# Substitutions in a minibinder against a rhodanese domain

The target is the rhodanese domain of tRNA 2-selenouridine synthase from Cupriavidus pinatubonensis.

Target sequence: FLSGTPMMDVRAPLEFARGAFPGTVNLPLMDDEERHQVGLCYAEKGQHAAIELGHRLVWGALKATRIAQWADFARAHPDGYLYCFRGGLRSQIVQQWLRDEAGIDYPRVTGGYKAMRGFLIDVIE

Starting binder sequence: QSHFERVNSRLAAELVALYRSGKLNASAVKGLLRKARRELKDPEEFRFVGENIYRAFVQLKLLRGSISEEAKREVRAEIEKLANQ

Folding the sequences together gives this model.
Amino acid sequence: FLSGTPMMDVRAPLEFARGAFPGTVNLPLMDDEERHQVGLCYAEKGQHAAIELGHRLVWGALKATRIAQWADFARAHPDGYLYCFRGGLRSQIVQQWLRDEAGIDYPRVTGGYKAMRGFLIDVIE
Amino acid sequence: QSHFERVNSRLAAELVALYRSGKLNASAVKGLLRKARRELKDPEEFRFVGENIYRAFVQLKLLRGSISEEAKREVRAEIEKLANQ
Repeated sequence: FLSGTPMMDVRAPLEFARGAFPGTVNLPLMDDEERHQVGLCYAEKGQHAAIELGHRLVWGALKATRIAQWADFARAHPDGYLYCFRGGLRSQIVQQWLRDEAGIDYPRVTGGYKAMRGFLIDVIE
Repeated sequence: QSHFERVNSRLAAELVALYRSGKLNASAVKGLLRKARRELKDPEEFRFVGENIYRAFVQLKLLRGSISEEAKREVRAEIEKLANQ
């Protein structure tokens, strides 16, 4: 499921540049500046406030173009997956928007990049 | 659905179409902004939508490569030019 499986990585570009699974495509929910702002909000005001800020940042044409990109990938790779760092909120939001806005049910990698990387490290040992 | 929301939805769809057809560039986005200005008479509503279109344009270009600072300046300048009409 790791080798040759099509996957879209919805993490920010800097996160993707630091390491990603082979053959994945970076289709971010949030760019680096948005990710930074939401991360600060999370640290200062908690998850609920961070989610609200994310929805205020990613709206309108920006949201529509990101959803179109995810939908295009999902339609081209019906056997693929989407993921973020820990399989948490970002991948859940993308999955929900694909369902709500594009009518596509698309699976997430449980535990995200962190869990998959940890699995590979454990197997090598 | 308000006039603002209908206009924003159409502009988003047009931007996506430009991207999918390989025709997304600063010139095409400026044309889209001119259309937006004709439909959004309040300059503040236009600026709000224009900034959102600008950010979408930049993101789409970065996903397929890069975008020049000149292209960014051209689009931002067009937003201000149109808003002041």

All structures and binding effects here are computed, and experiments might show something different.

## L63R

Say we put L63R into the binder. Gain, loss, or no real change in binding?

Prediction: Gain. On the binder's helix 3, L63 rests against target Q69. Arginine, longer and polar at its tip, instead reaches a hydrogen bond with the backbone of target N26, which may explain the advantage. This design becomes the parent sequence, the basis for further substitutions.

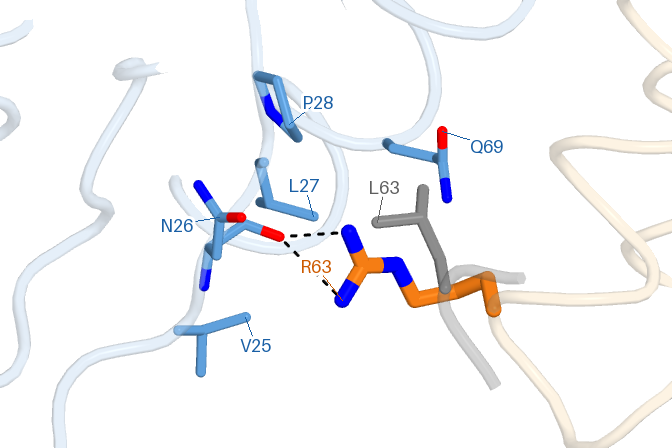
L63R near target N26, P28 and Q69, with the old side chain gray, the new one orange and target residues blue. Throughout, dashed lines are the polar contacts of just the one model drawn; the description keeps to bonds found in a majority of the models.

## Q59E

I need a binder at least as good as the parent sequence. Does Q59E clear that bar?

Prediction: Yes, and by a wide margin. Binder Q59, on helix 3, hydrogen-bonds to target R66 and Q69. Glutamate is similar in size but negative, and its salt bridge with R66 probably drives the improvement. Binder R55 also gains a salt bridge to target D31, and binder R63 a hydrogen bond to target Q69. Q59E is carried forward.

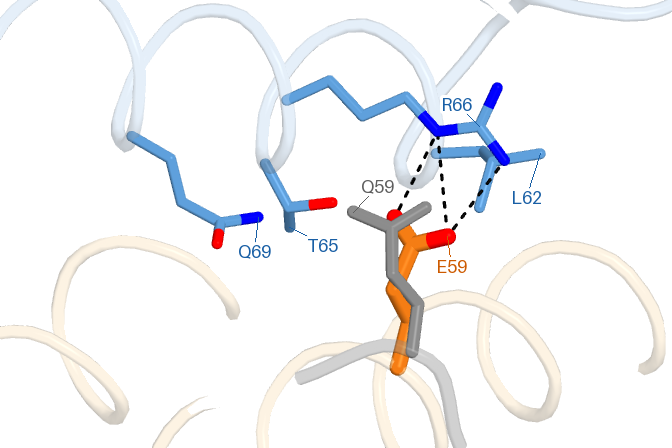
Q59E with target L62, T65, R66 and Q69.

## L15N

Is L15N worth synthesizing if my goal is tighter binding?

Prediction: Yes, likely worth it. On helix 1, leucine lies against target T65, whereas asparagine contacts target A61. Binder R20 adds a hydrogen bond to the backbone of target A68, and binder R63 meets target L27. This spot may suit a side chain with some polarity. L15N joins the parent sequence.

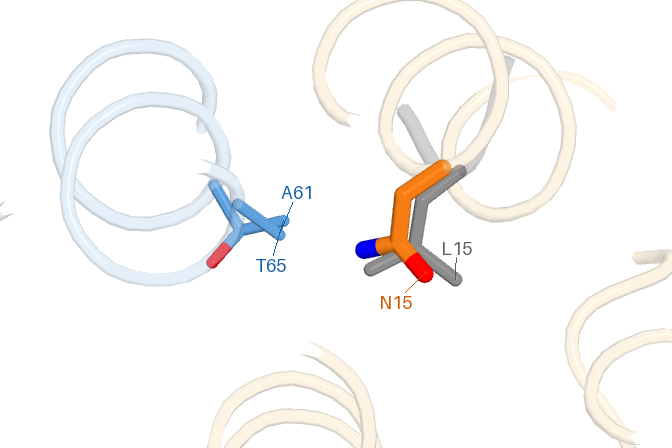
L15N beside target A61 and T65.

## F48K/E59D

Suppose we introduce F48K/E59D, both on helix 3. Does binding rise, fall or hold steady?

Prediction: It rises. Lysine leans on target W59, as phenylalanine does. The shorter aspartate keeps the salt bridge to target R66 and shifts its packing to target L62, still near the like-charged target D31. New hydrogen bonds link binder N15 to target T65, and binder R55 and R63 to the target backbone at L57 and P28, although R55 loses its bridge to D31. Neither substitution can be credited alone, and both are kept.

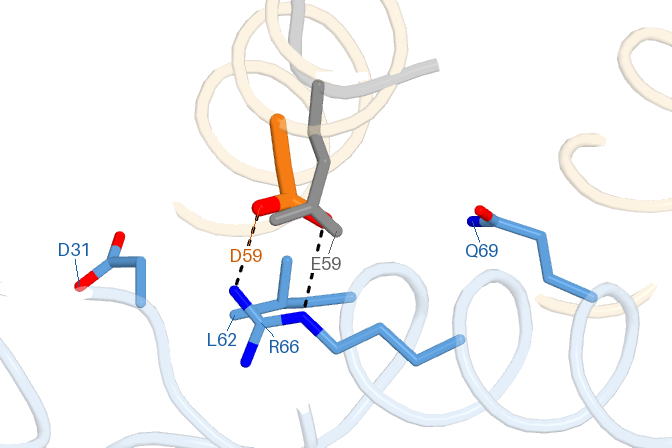
E59D among target D31, L62, R66 and Q69.

## N15Y

Does N15Y bind at least as well as the parent sequence?

Prediction: Yes, it matches it. Tyrosine retains the contact with target A61 and replaces the hydrogen bond to target T65 with packing, apparently an even trade. With no advantage to the swap, the parent keeps N15.

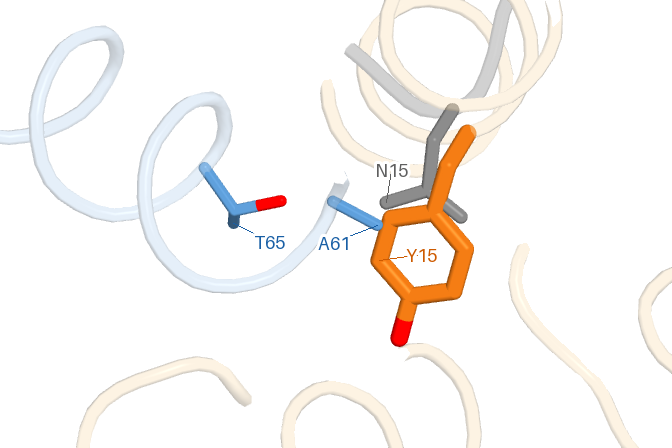
N15Y with target A61 and T65.

## A56Y

Would A56Y be worth making for tighter binding?

Prediction: No, it probably binds far worse. Binder A56, on helix 3, tucks its methyl group against target A61 and L62. With tyrosine there, the complex cannot be modelled reliably, plausibly because the ring has no room. A56 stays.

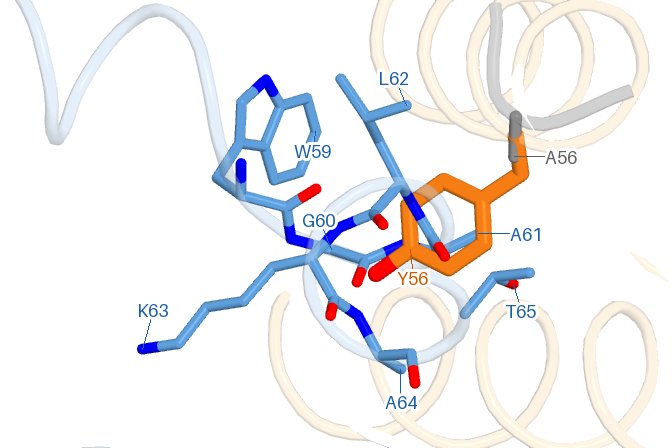
A56Y laid onto the parent's pose, with target residues W59 through T65.

## V16M/R63F

Say we engineer V16M/R63F into the binder. Gain, loss, or no real change?

Prediction: A large loss. On helix 1, V16 touches target A64 and A68, while methionine keeps only A64. Phenylalanine at binder position 63 settles against target Q69, giving up arginine's hydrogen bond to the target P28 backbone and its packing with P28 and R66. This design alone cannot apportion the blame, and neither substitution is kept.

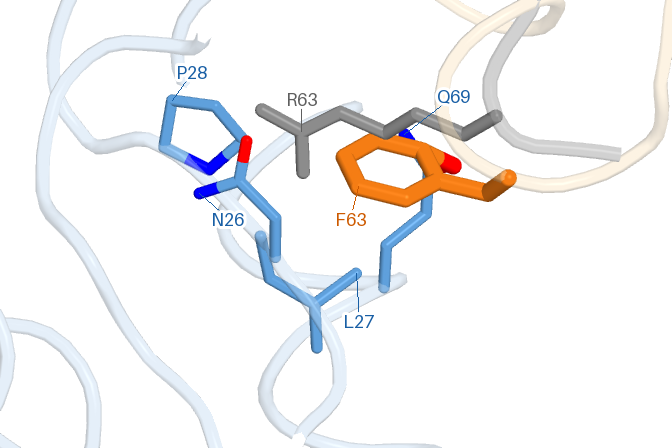
R63F near target N26, L27, P28 and Q69, with the parent laid onto the new pose.

## A12S/K48Y

I need to equal or beat the parent sequence. Does A12S/K48Y manage that?

Prediction: Yes, it is about equal. On helix 1, A12 sits against target A61, and serine hydrogen-bonds to that residue's backbone instead. Tyrosine takes over lysine's packing with target W59. Both seem to be accommodated without benefit, so the parent is unchanged.

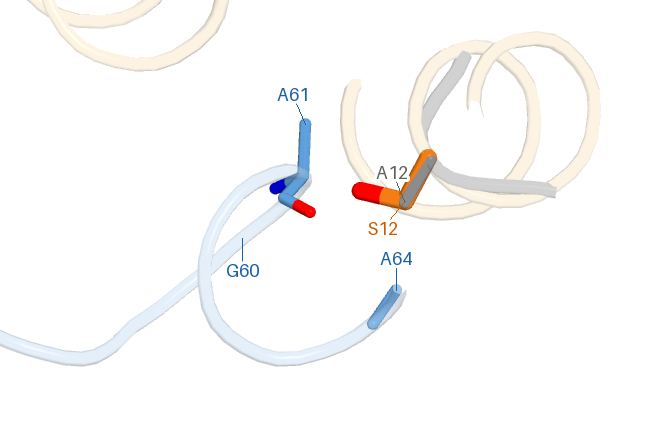
A12S beside target G60, A61 and A64.

## A12N

If tighter binding is the goal, does A12N merit synthesis?

Prediction: Probably not; binding looks unchanged. Asparagine exchanges alanine's packing on target A61 for a backbone hydrogen bond there, and touches target G60 and A64. Meanwhile, binder N15 loses its bond to target T65, and binder N8 leaves target W59. These shifts may cancel out. A12 is retained.

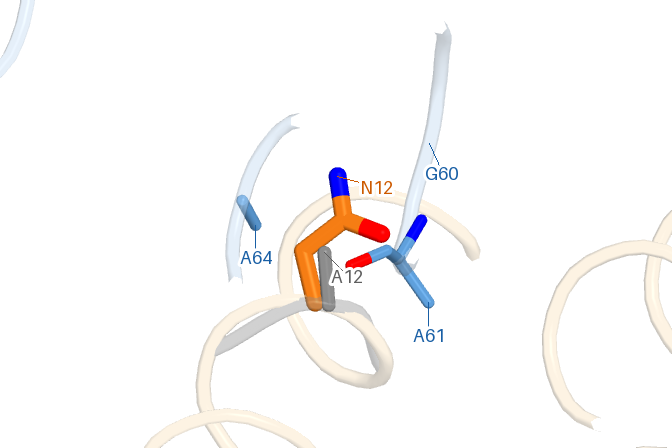
A12N with target G60, A61 and A64.

## R20E

Suppose the binder carries R20E. Is binding stronger, weaker or much the same?

Prediction: Much the same. On helix 1, R20 forms a salt bridge with target D72 but lies near the positive target R75. Glutamate loses the bridge and faces a like charge in D72, while binder Y19 gains packing there. With target charges of both signs nearby, perhaps neither binder charge has a clear advantage. The parent keeps R20.

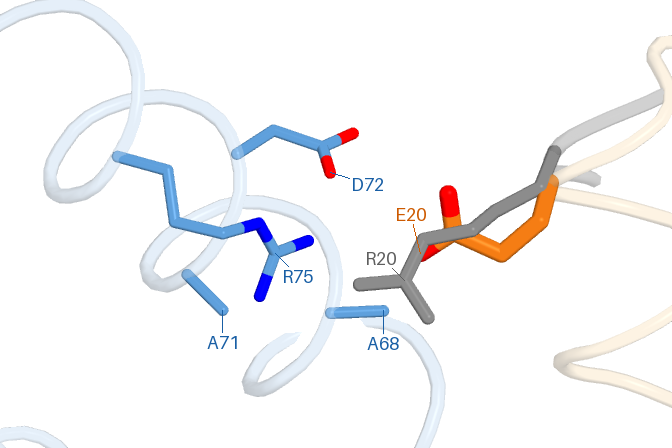
R20E near target A68, A71, D72 and R75.

## V16I

The parent sequence sets the bar. Does V16I clear it?

Prediction: No, it falls short. One extra carbon moves this residue's contacts from target A64 and A68 to T65 and A68. Binder N15 loses its hold on target A61 and T65, and binder Y19 parts from target A68. Despite some new contacts elsewhere, the added bulk seems to unsettle its neighbours. V16 stays.

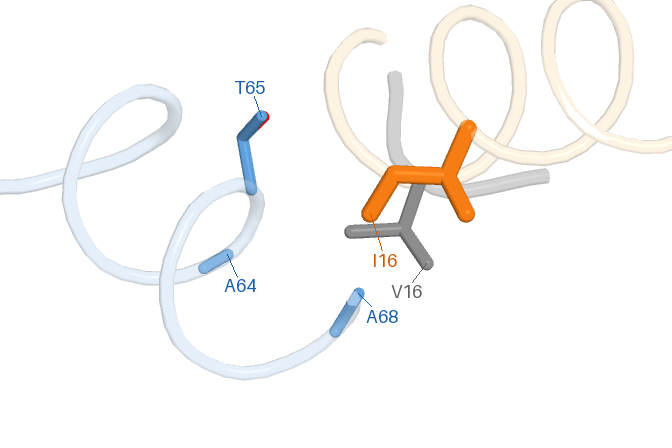
V16I with target A64, T65 and A68.

## A56M

Should I synthesize A56M to get a tighter binder?

Prediction: No, it is expected to bind far worse. Alanine's close fit against target A61 and L62 gives way to a complex with no dependable arrangement. Even a flexible hydrophobic side chain appears too large here, and the design is set aside.

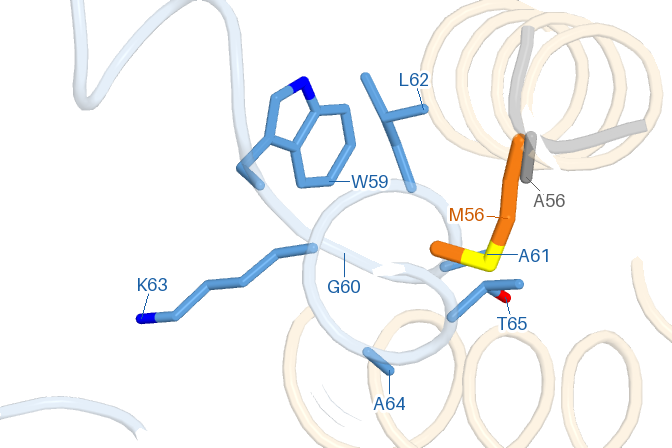
A56M superimposed on the parent's pose, with target residues W59 through T65.

## K48H

Say we make K48H. Gain, loss, or no real change in binding?

Prediction: No real change. Histidine lies against target W59 just as lysine does, suggesting that the broad tryptophan ring accepts varied partners. Binder N15 loses its hydrogen bond to target T65 at no evident cost. K48 remains in the parent.

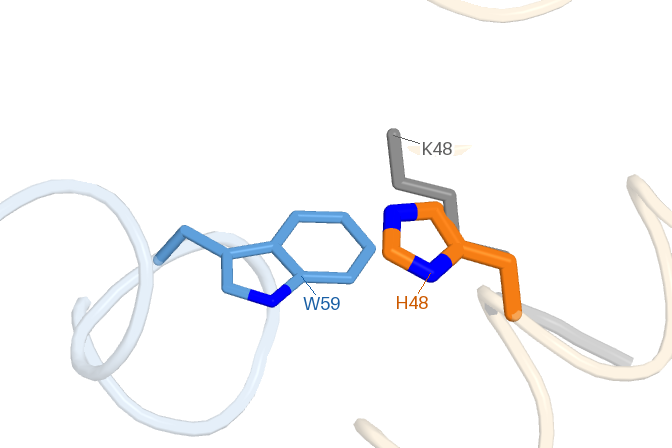
K48H beside target W59.

## A56G

I want nothing weaker than the parent sequence. Does A56G qualify?

Prediction: No, it falls far short. Without the methyl group that meets target A61 and L62, glycine only grazes target L62 and T65. Lost packing is a likely cause, and glycine's flexibility may also destabilize helix 3. The parent keeps alanine.

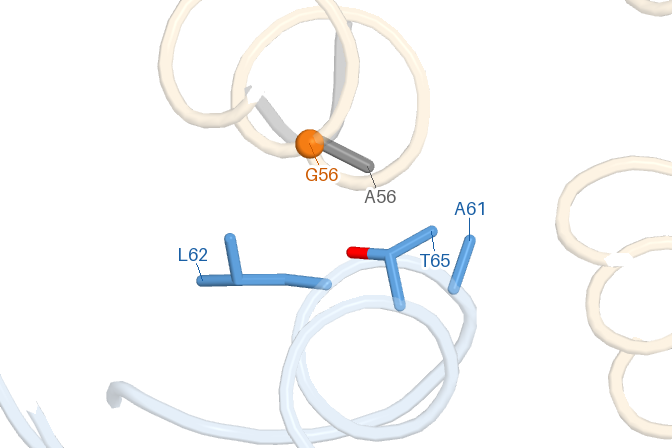
A56G with target A61, L62 and T65.

## N15Y/R63F

Is N15Y/R63F worth making in pursuit of tighter binding?

Prediction: Probably not; binding looks about level. Tyrosine again packs against target A61 and T65 without asparagine's hydrogen bond. Phenylalanine drops arginine's contacts with target P28 and R66 and finds no lasting partner. Since N15Y alone is also neutral, R63F costs little in this setting. That casts suspicion on V16M in the V16M/R63F design, though V16M is not tested alone. The parent is unchanged.

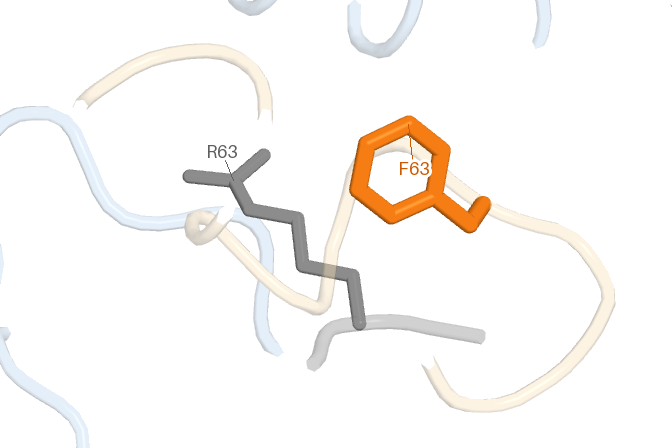
R63F with the parent laid onto the new pose and no target residue close enough to draw.

## I53L

Suppose we build in I53L. Does binding improve, decline or stay put?

Prediction: It stays put. At this helix 3 position, isoleucine and leucine both merely brush target A61, so the target probably sees little difference between the isomers. I53 is retained.

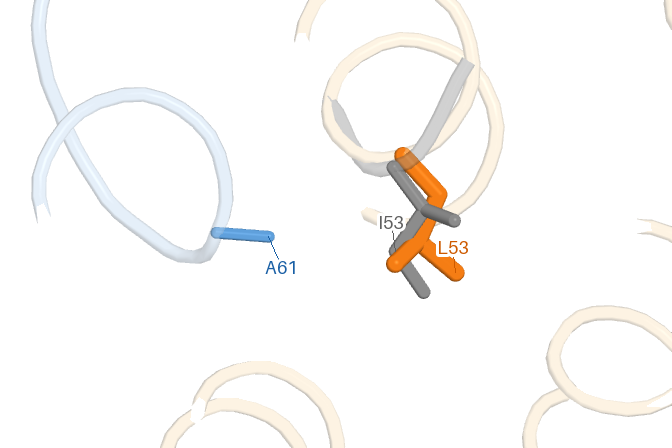
I53L near target A61.

## A12E

Does A12E measure up to the parent sequence?

Prediction: No, it falls well short. Alanine fits against target A61, but the glutamate design has no trustworthy placement on the target. Since serine and asparagine are tolerated, the trouble is probably extra length or a charge pressed against the target backbone, rather than polarity itself. A12 stays.

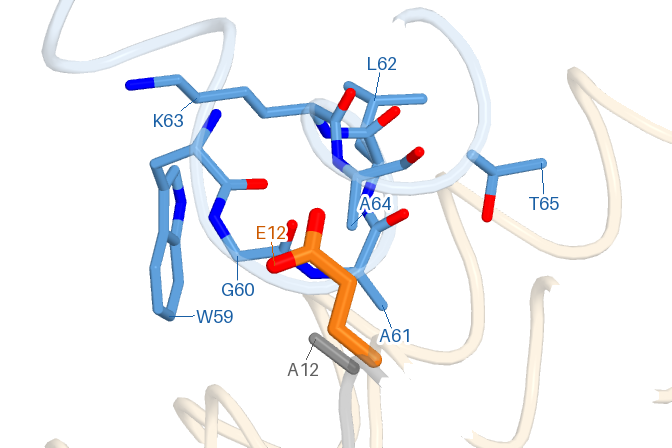
A12E laid onto the parent's pose, with target residues W59 through T65.

## F4Y/I53V

For tighter binding, is F4Y/I53V worth synthesizing?

Prediction: No, it probably binds worse. Tyrosine on helix 1 preserves phenylalanine's contact with target W59, and valine, like isoleucine, scarcely reaches target A61. Binder R55 and L60 even gain packing. The contacts neither explain the loss nor single out a substitution, and both are dropped.

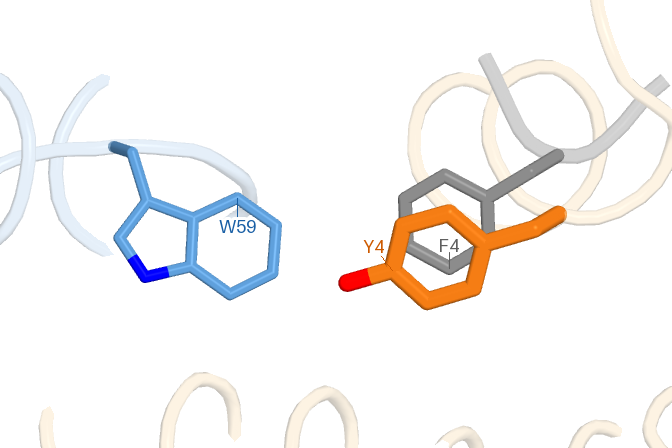
F4Y beside target W59.

## R63L

Say we engineer R63L into the parent sequence. Gain, loss, or no real change?

Prediction: Loss. Arginine hydrogen-bonds to the backbone of target P28 and lies against P28 and R66, whereas leucine only skims target N26, L27 and Q69. This agrees with the L63R result. Lost contacts may be only part of the reason, however, since phenylalanine forfeits them without penalty alongside N15Y. R63 stays.

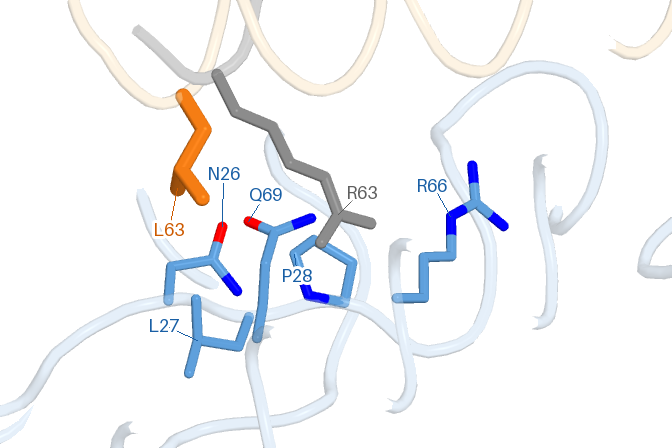
R63L among target N26, L27, P28, R66 and Q69.

## L15N/F48K/Q59D/L63R

The best design overall carries these four substitutions relative to the start. It is predicted to bind far better than the starting binder, and its interface is modelled with confidence.

Final sequence: QSHFERVNSRLAAENVALYRSGKLNASAVKGLLRKARRELKDPEEFRKVGENIYRAFVDLKLRRGSISEEAKREVRAEIEKLANQ

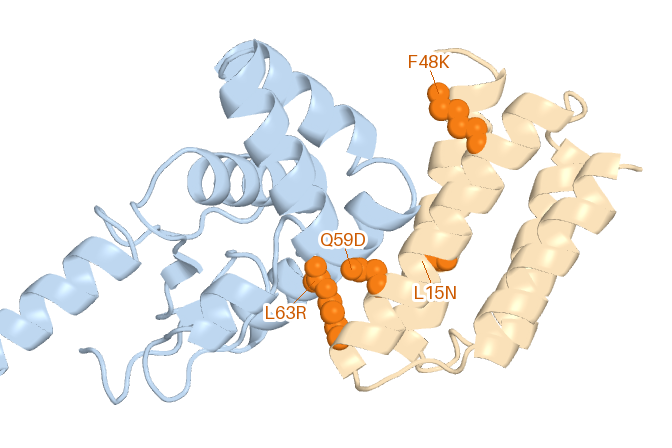
The whole final complex, with the target pale blue, the binder pale orange and side chains that differ from the start as orange spheres.

## What this target wants from a binder

The predictions favor a close fit of binder helices 1 and 3 against the target from W59 to D72. At its centre, binder position 56 wants alanine: tyrosine, methionine and glycine all fare far worse. Binder position 12 accepts alanine, serine or asparagine, but glutamate should be avoided. Valine is preferred at binder position 16, where extra bulk appears harmful.

They also favor an acidic residue at binder position 59, opposite target R66. Glutamate gives a large predicted gain, and aspartate together with F48K improves on it. At binder position 63, arginine beats leucine, although phenylalanine is tolerated alongside Y15. At binder position 15, asparagine beats leucine and tyrosine does about as well as asparagine; both carry a polar group and reach target A61.

Binder position 48 accepts lysine, histidine or tyrosine against target W59, and binder position 20 tolerates either charge. The modelled interface also includes hydrogen bonds from binder N52 to the target backbone at W59 and A61, a salt bridge from binder R55 to target E34, and binder Y19 lying across target T65, A68 and Q69. These three binder residues are never varied, so keeping them is a cautious choice with no comparison behind it.